# A nanobody against 6-carboxy-5,6,7,8-tetrahydropterin synthase

A phenylalanine at the end of a helix was the only aromatic residue in a glutamate-rich site on 6-carboxy-5,6,7,8-tetrahydropterin synthase from an unclassified Planctomycetota bacterium. A 126-residue nanobody against this site was mutated one position at a time, each variant being compared with its parent, the best design up to that point. All structures and effects on binding described here were computed, not measured.

Target sequence: MPEPIVEIAHSEEFSASHRLHDPALSDEENRALYGLCNNPNGHGHNYELEVFVRGPVPASGMVMNLTDLMRLMREELLPRLDHKHLNHDVPFLEGIIPTAENIALAIWKELEEPIASFGEARLSRIRLRESRGNWVEVQAGPSTPTA

Starting nanobody: QVQLVESGGGLVQAGGSLRLSCAASGRTSYLSIRGWFRQAPGKEREIVGAIHWYAGTTYYADSVRGRVTISRDYAQNTVYLQMNSLKPEDTAVYYCAAARSRNAGNYDFSGPDTYWGQGTQVTVSS

Predicted complex (target, then binder):
Amino acid sequence: MPEPIVEIAHSEEFSASHRLHDPALSDEENRALYGLCNNPNGHGHNYELEVFVRGPVPASGMVMNLTDLMRLMREELLPRLDHKHLNHDVPFLEGIIPTAENIALAIWKELEEPIASFGEARLSRIRLRESRGNWVEVQAGPSTPTA
Amino acid sequence: QVQLVESGGGLVQAGGSLRLSCAASGRTSYLSIRGWFRQAPGKEREIVGAIHWYAGTTYYADSVRGRVTISRDYAQNTVYLQMNSLKPEDTAVYYCAAARSRNAGNYDFSGPDTYWGQGTQVTVSS
Repeated sequence: MPEPIVEIAHSEEFSASHRLHDPALSDEENRALYGLCNNPNGHGHNYELEVFVRGPVPASGMVMNLTDLMRLMREELLPRLDHKHLNHDVPFLEGIIPTAENIALAIWKELEEPIASFGEARLSRIRLRESRGNWVEVQAGPSTPTA
Repeated sequence: QVQLVESGGGLVQAGGSLRLSCAASGRTSYLSIRGWFRQAPGKEREIVGAIHWYAGTTYYADSVRGRVTISRDYAQNTVYLQMNSLKPEDTAVYYCAAARSRNAGNYDFSGPDTYWGQGTQVTVSS
């Protein structure tokens, strides 16, 4: 049998506001497309971000040191997202309509190389939850762009 | 367009201290190692030390071990070189570098994804 694949995860929360608005569309087209999410003053969510990393289990017994993953998320990533307006305050989202899908894809691009720099472990998937009932998941695969 | 800008160089007396800064800008998240190099007149450029940007682990050349410390500030995208107990032999142009590494503890700045600053002069008078 092939060796089992081990996946580790760390989860963090952040609060952010956003507006779903496409500048290429008229105001009427935007309201029809995005509905209440097009409110010009924005709206917000308490996001839960789960980051999953997989790889071999080396002599140390760790796929990746979870303290390193936690520090990367708390010290490098989250300060750029937490208590921000995603349309205006987050440089790596500039020019991106901040849907949950696009936010998750942008976070993927921000985390992929930093995680890979620790060794053989690789970013496996990201889950971004914007409400109790709504989440998106990005997974590694042939169709997923790499940075 | 990654840009690295050194500052903090100057003239210092032997036994003194100096702190160099290297601020990075542009898309730098894949540049997981940062380093300090120096080149004295008539000599080849040599590594002083390096840091893994995310892990915080450091490497120091034997010639400076115990006298230098490398640190980083995520928010300012800046790496520092603190030099103490300076000697005239430390006189050189100091360069910062940033590079990609896929191996914690590997400080190889010879690859195609390596960027260099313009350098800052450090002069240690006897």

Numbering is sequential along each chain and follows no antibody scheme. In the starting model, all three binding loops (CDR1, CDR2 and CDR3) reached the target, and framework residue Y74 rested against target E75 and E76.

## R100->E

R100, in CDR3, formed a salt bridge with target E113. Reversing its charge with R100->E was expected to reduce affinity greatly. The variant could not be placed reliably on the target, probably because an attraction had become a repulsion between two carboxylates.

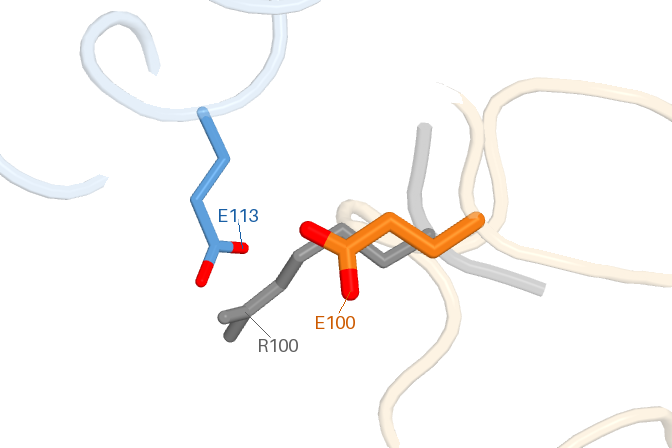
R100->E beside target E113, with the old side chain in gray, the new one in orange and the target in blue. Throughout, dashed lines are the polar contacts of just the one model drawn; the discussion ignores those that don't recur across predictions.

## A104->F

A104, also in CDR3, lay against target F118 and shared a main-chain hydrogen bond with target S117. Predicted affinity was essentially unchanged by A104->F, and the parent was retained. The phenylalanine still met F118, but the hydrogen bond was gone, so any benefit from the larger surface may have been offset.

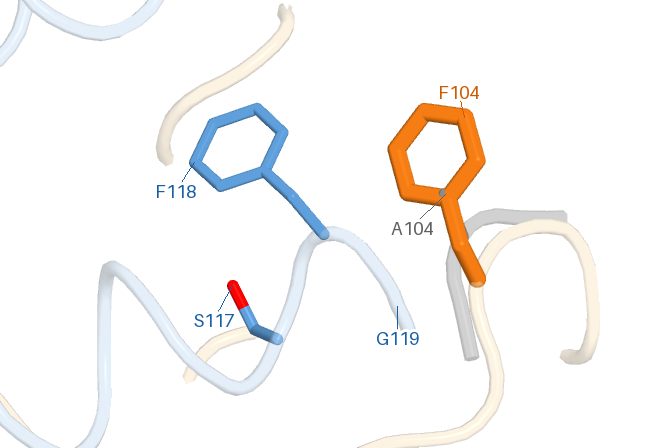
A104->F with target S117, F118 and G119.

## H52->F

In CDR2, H52 made hydrogen bonds to both the backbone and the side chain of target S117. The predicted effect of H52->F was strongly negative, and no dependable binding mode emerged. Phenylalanine keeps a flat ring but lacks the imidazole nitrogens, which suggests that hydrogen bonding was what mattered here.

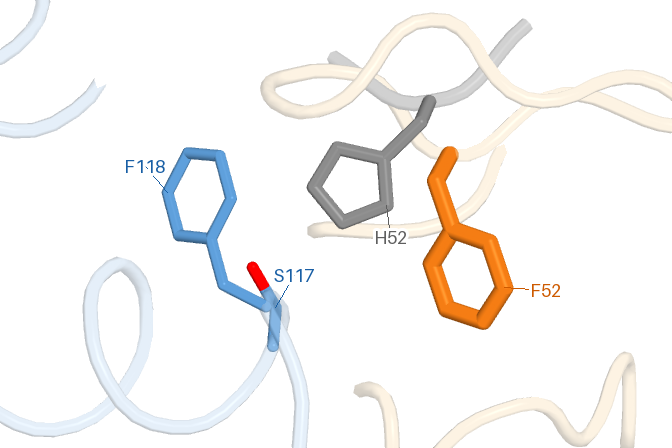
H52->F with target S117 and F118.

## R102->V

R102 of CDR3 paired with target E113 and leaned on target A116, although it also lay near the positive charge of target R122. With R102->V, predicted affinity was far lower and the arrangement of the complex was uncertain. The salt bridge and long reach of arginine apparently outweighed any repulsion from R122.

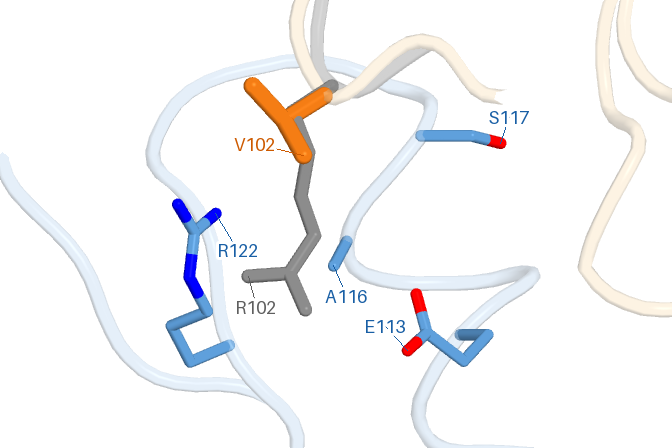
R102->V with target E113, A116, S117 and R122.

## S101->K

Between the two CDR3 arginines, S101 only grazed target S117. The mutation S101->K was expected to reduce affinity sharply, and it left no trustworthy model of the complex. Although lysine complements an acidic surface in principle, its length may have been hard to accommodate at this point in the loop.

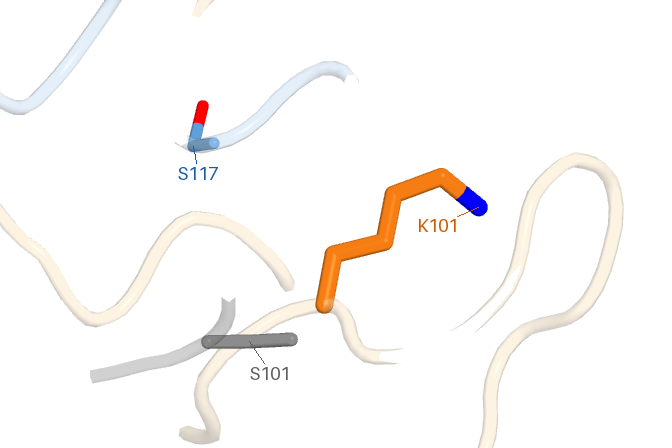
S101->K beside target S117.

## R100->Q

R100->Q put a neutral amide in place of the binder arginine that bridged to target E113. Predicted affinity was lower, though the drop was smaller than with glutamate. The binding geometry was again unresolved. Together, the two variants suggested that removing the positive charge carried one cost and introducing a negative charge added another.

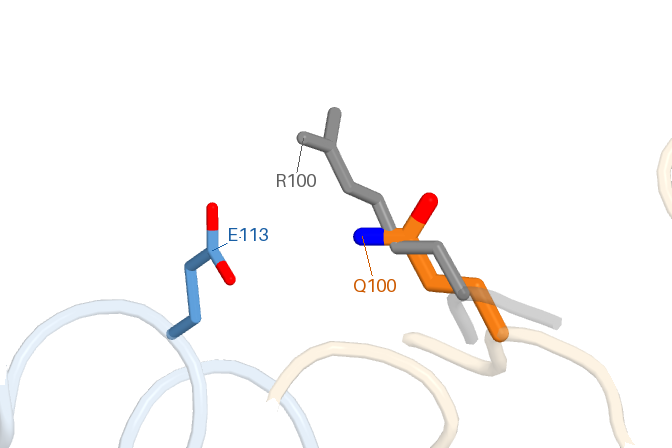
R100->Q beside target E113.

## A55->V

A55 of CDR2 sat against target F118. Enlarging it through A55->V had a strongly negative predicted effect, and the nanobody found no well-defined position. A likely explanation is that the methyl group already filled the available space, leaving no room for a branched side chain.

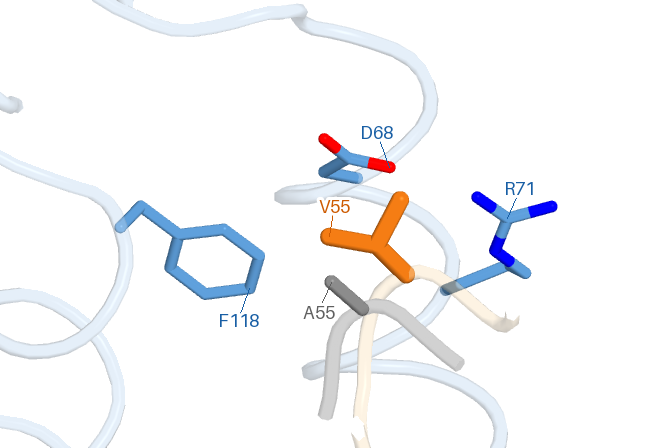
A55->V with target D68, R71 and F118.

## Y30->H

In CDR1, Y30 rested on target E113. Y30->H was expected to enhance affinity, and this variant became the parent. Histidine preserved the contact with E113, while binder R27 gained a salt bridge to target E110. The smaller ring may have let the loop settle so that the nearby arginine could reach a partner.

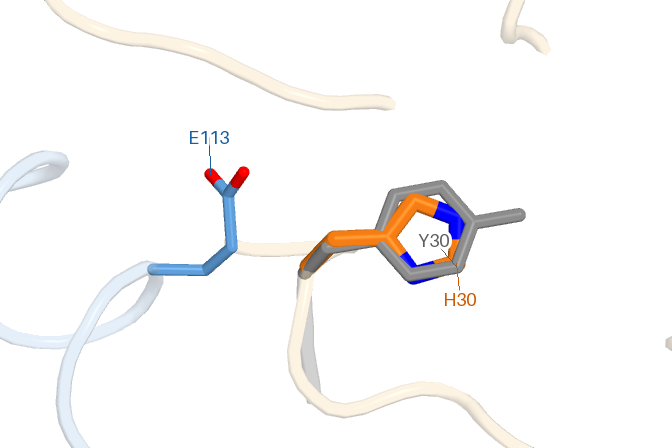
Y30->H beside target E113.

## A55->V in the H30 background

In the new parent, binder A55 still contacted target F118, and A55->V was tested again. Predicted affinity was once more far lower, with no reliable placement of the nanobody. The change in CDR1 had evidently done nothing to relieve the presumed crowding in CDR2.

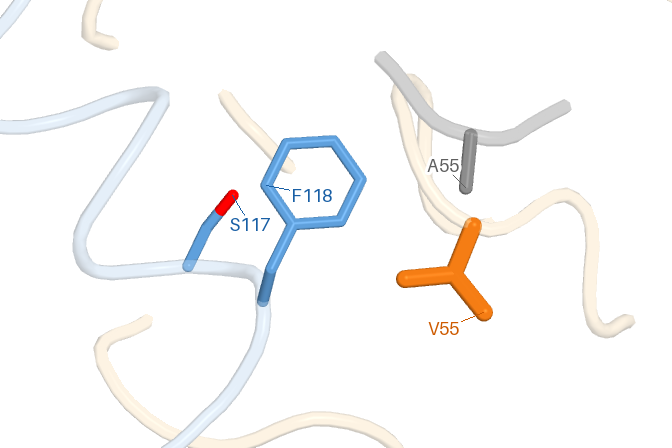
A55->V with target S117 and F118.

## Y54->D

Y54 of CDR2 spanned target L72, E76, P114 and F118. The predicted effect of Y54->D was strongly negative, and the new contacts could not be established. Aspartate probably failed on two counts, being too small to cover the nonpolar patch and bringing a negative charge close to E76.

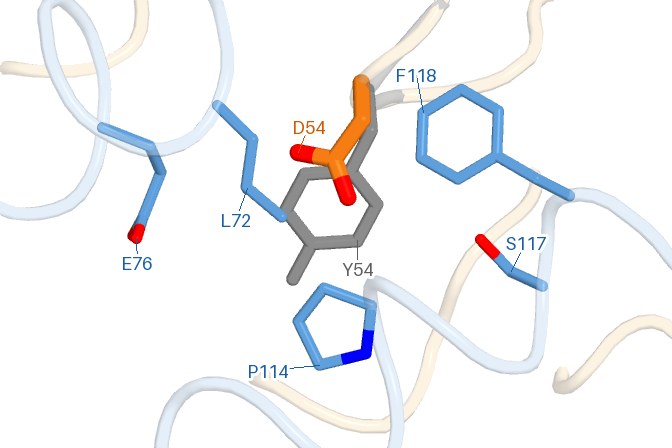
Y54->D, superimposed on the parent's pose, with target L72, E76, P114, S117 and F118.

## S32->R

S32 of CDR1 made only marginal contact with target S117. Predicted affinity fell steeply with S32->R, for which no convincing complex was obtained. As at binder position 101, a light contact did not seem to mean that there was room for a long, charged side chain.

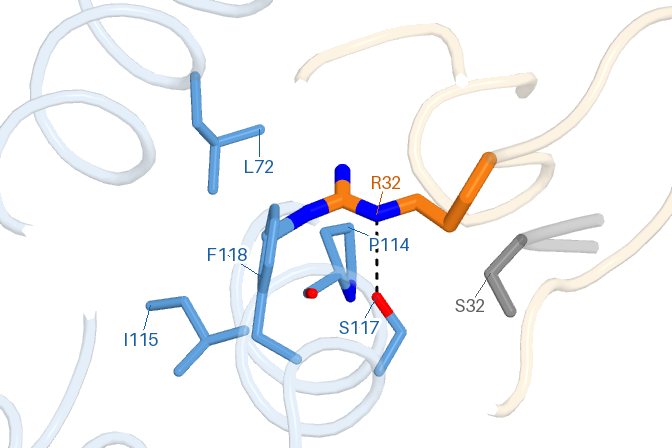
S32->R with target L72, P114, I115, S117 and F118.

## N103->Y

N103 of CDR3 brushed against target S117. N103->Y was expected to reduce affinity substantially. The tyrosine remained in faint contact with S117 and also skimmed target G119, a small difference that did not explain so large a loss.

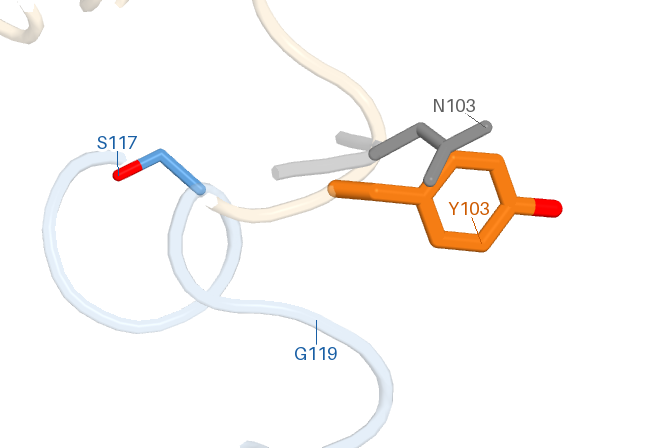
N103->Y with target S117 and G119.

## S29->N

S29 of CDR1 lay just within reach of target E113 and P114. With S29->N, predicted affinity was much higher, and the mutation was carried forward alongside Y30->H. The asparagine formed hydrogen bonds to the backbone of target K109 and E110 and fitted against P114. Binder R27 also gained a hydrogen bond to the K109 backbone. The amide probably reached main-chain groups that serine was too short to engage, securing CDR1 along the helix.

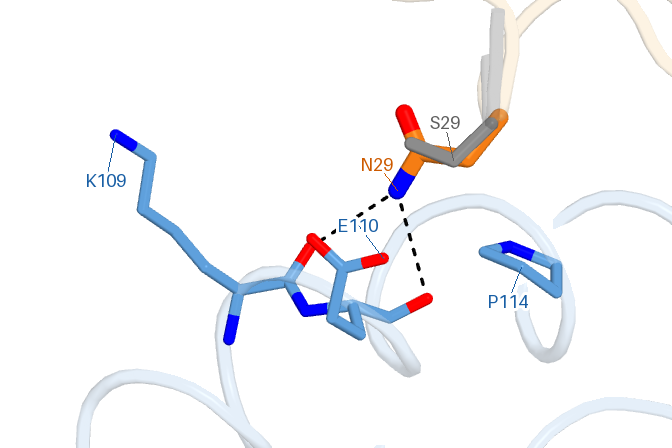
S29->N with target K109, E110 and P114.

## A104->T

In this parent, binder A104 had only a glancing contact with target S117 and F118. The predicted effect of A104->T was positive, and the variant became the parent. Threonine packed against F118, while binder R102 regained its contact with target A116 and added a main-chain hydrogen bond to target G119. A compact, branched side chain may have steadied CDR3 in a way that phenylalanine had not, although the two were tested in different parents.

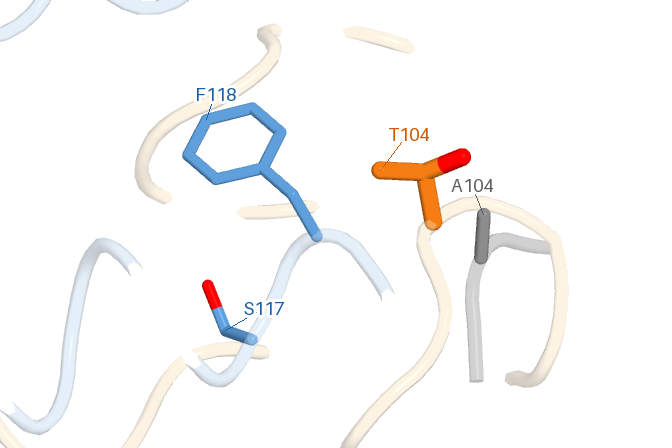
A104->T with target S117 and F118.

## S101->P

Binder S101 was still only lightly engaged with target S117. Predicted affinity was far lower after S101->P, so serine stayed. Proline made no consistent contact with the target. Binder T104 picked up contacts with target S117 and G119, but binder R102 lost its salt bridge to E113, its packing against A116 and its hydrogen bond to G119. The constrained proline backbone probably reshaped the loop at its neighbour's expense. Taken with the lysine variant, this pointed to a need for a small, accommodating residue.

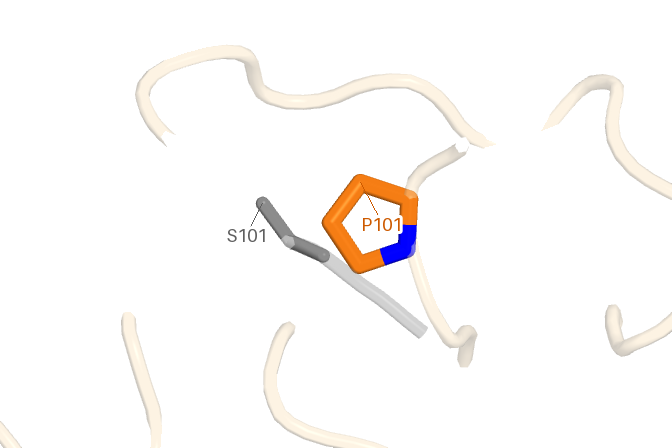
S101->P, with no target residue near enough to be drawn.

## Y30->H/S29->N/A104->T

The best design overall combined Y30->H/S29->N/A104->T. Its predicted affinity was far higher than that of the starting nanobody, and its interface was modelled with confidence.

Final sequence: QVQLVESGGGLVQAGGSLRLSCAASGRTNHLSIRGWFRQAPGKEREIVGAIHWYAGTTYYADSVRGRVTISRDYAQNTVYLQMNSLKPEDTAVYYCAAARSRNTGNYDFSGPDTYWGQGTQVTVSS

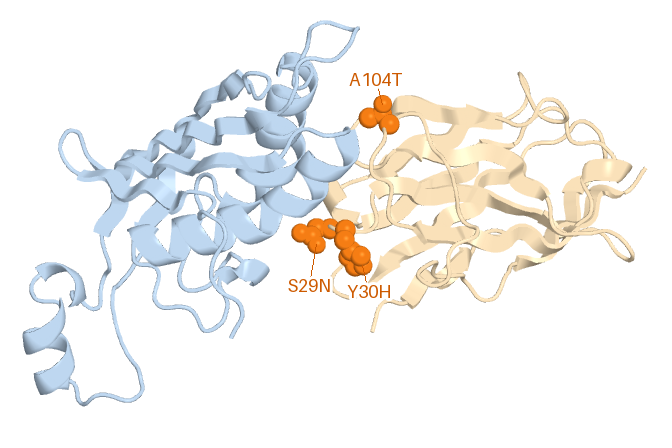
The whole final complex, with the target in pale blue, the binder in pale orange and the side chains that differ from the start as orange spheres.

## What the target asked of a binder

The predictions favored positive charge opposite the target's glutamates, with binder R100 and R102 pairing with E113 and binder R27 with E110. Around target F118, they favored a broad aromatic ring at binder position 54, a very small side chain at 55 and a compact threonine at 104. Well-placed polar groups completed the interface: binder H52 bonded to target S117, and binder N29 to the backbone of target K109 and E110. At binder position 30, histidine was preferred to tyrosine.

The predictions disfavored removing either CDR3 arginine, placing acidic residues at binder positions 54 or 100, and giving up the hydrogen bonds at 52. They also argued against added bulk at 32, 55, 101 and 103, and against proline at 101. Every predicted gain came from a modest substitution that was accompanied by new contacts from an arginine in the same loop.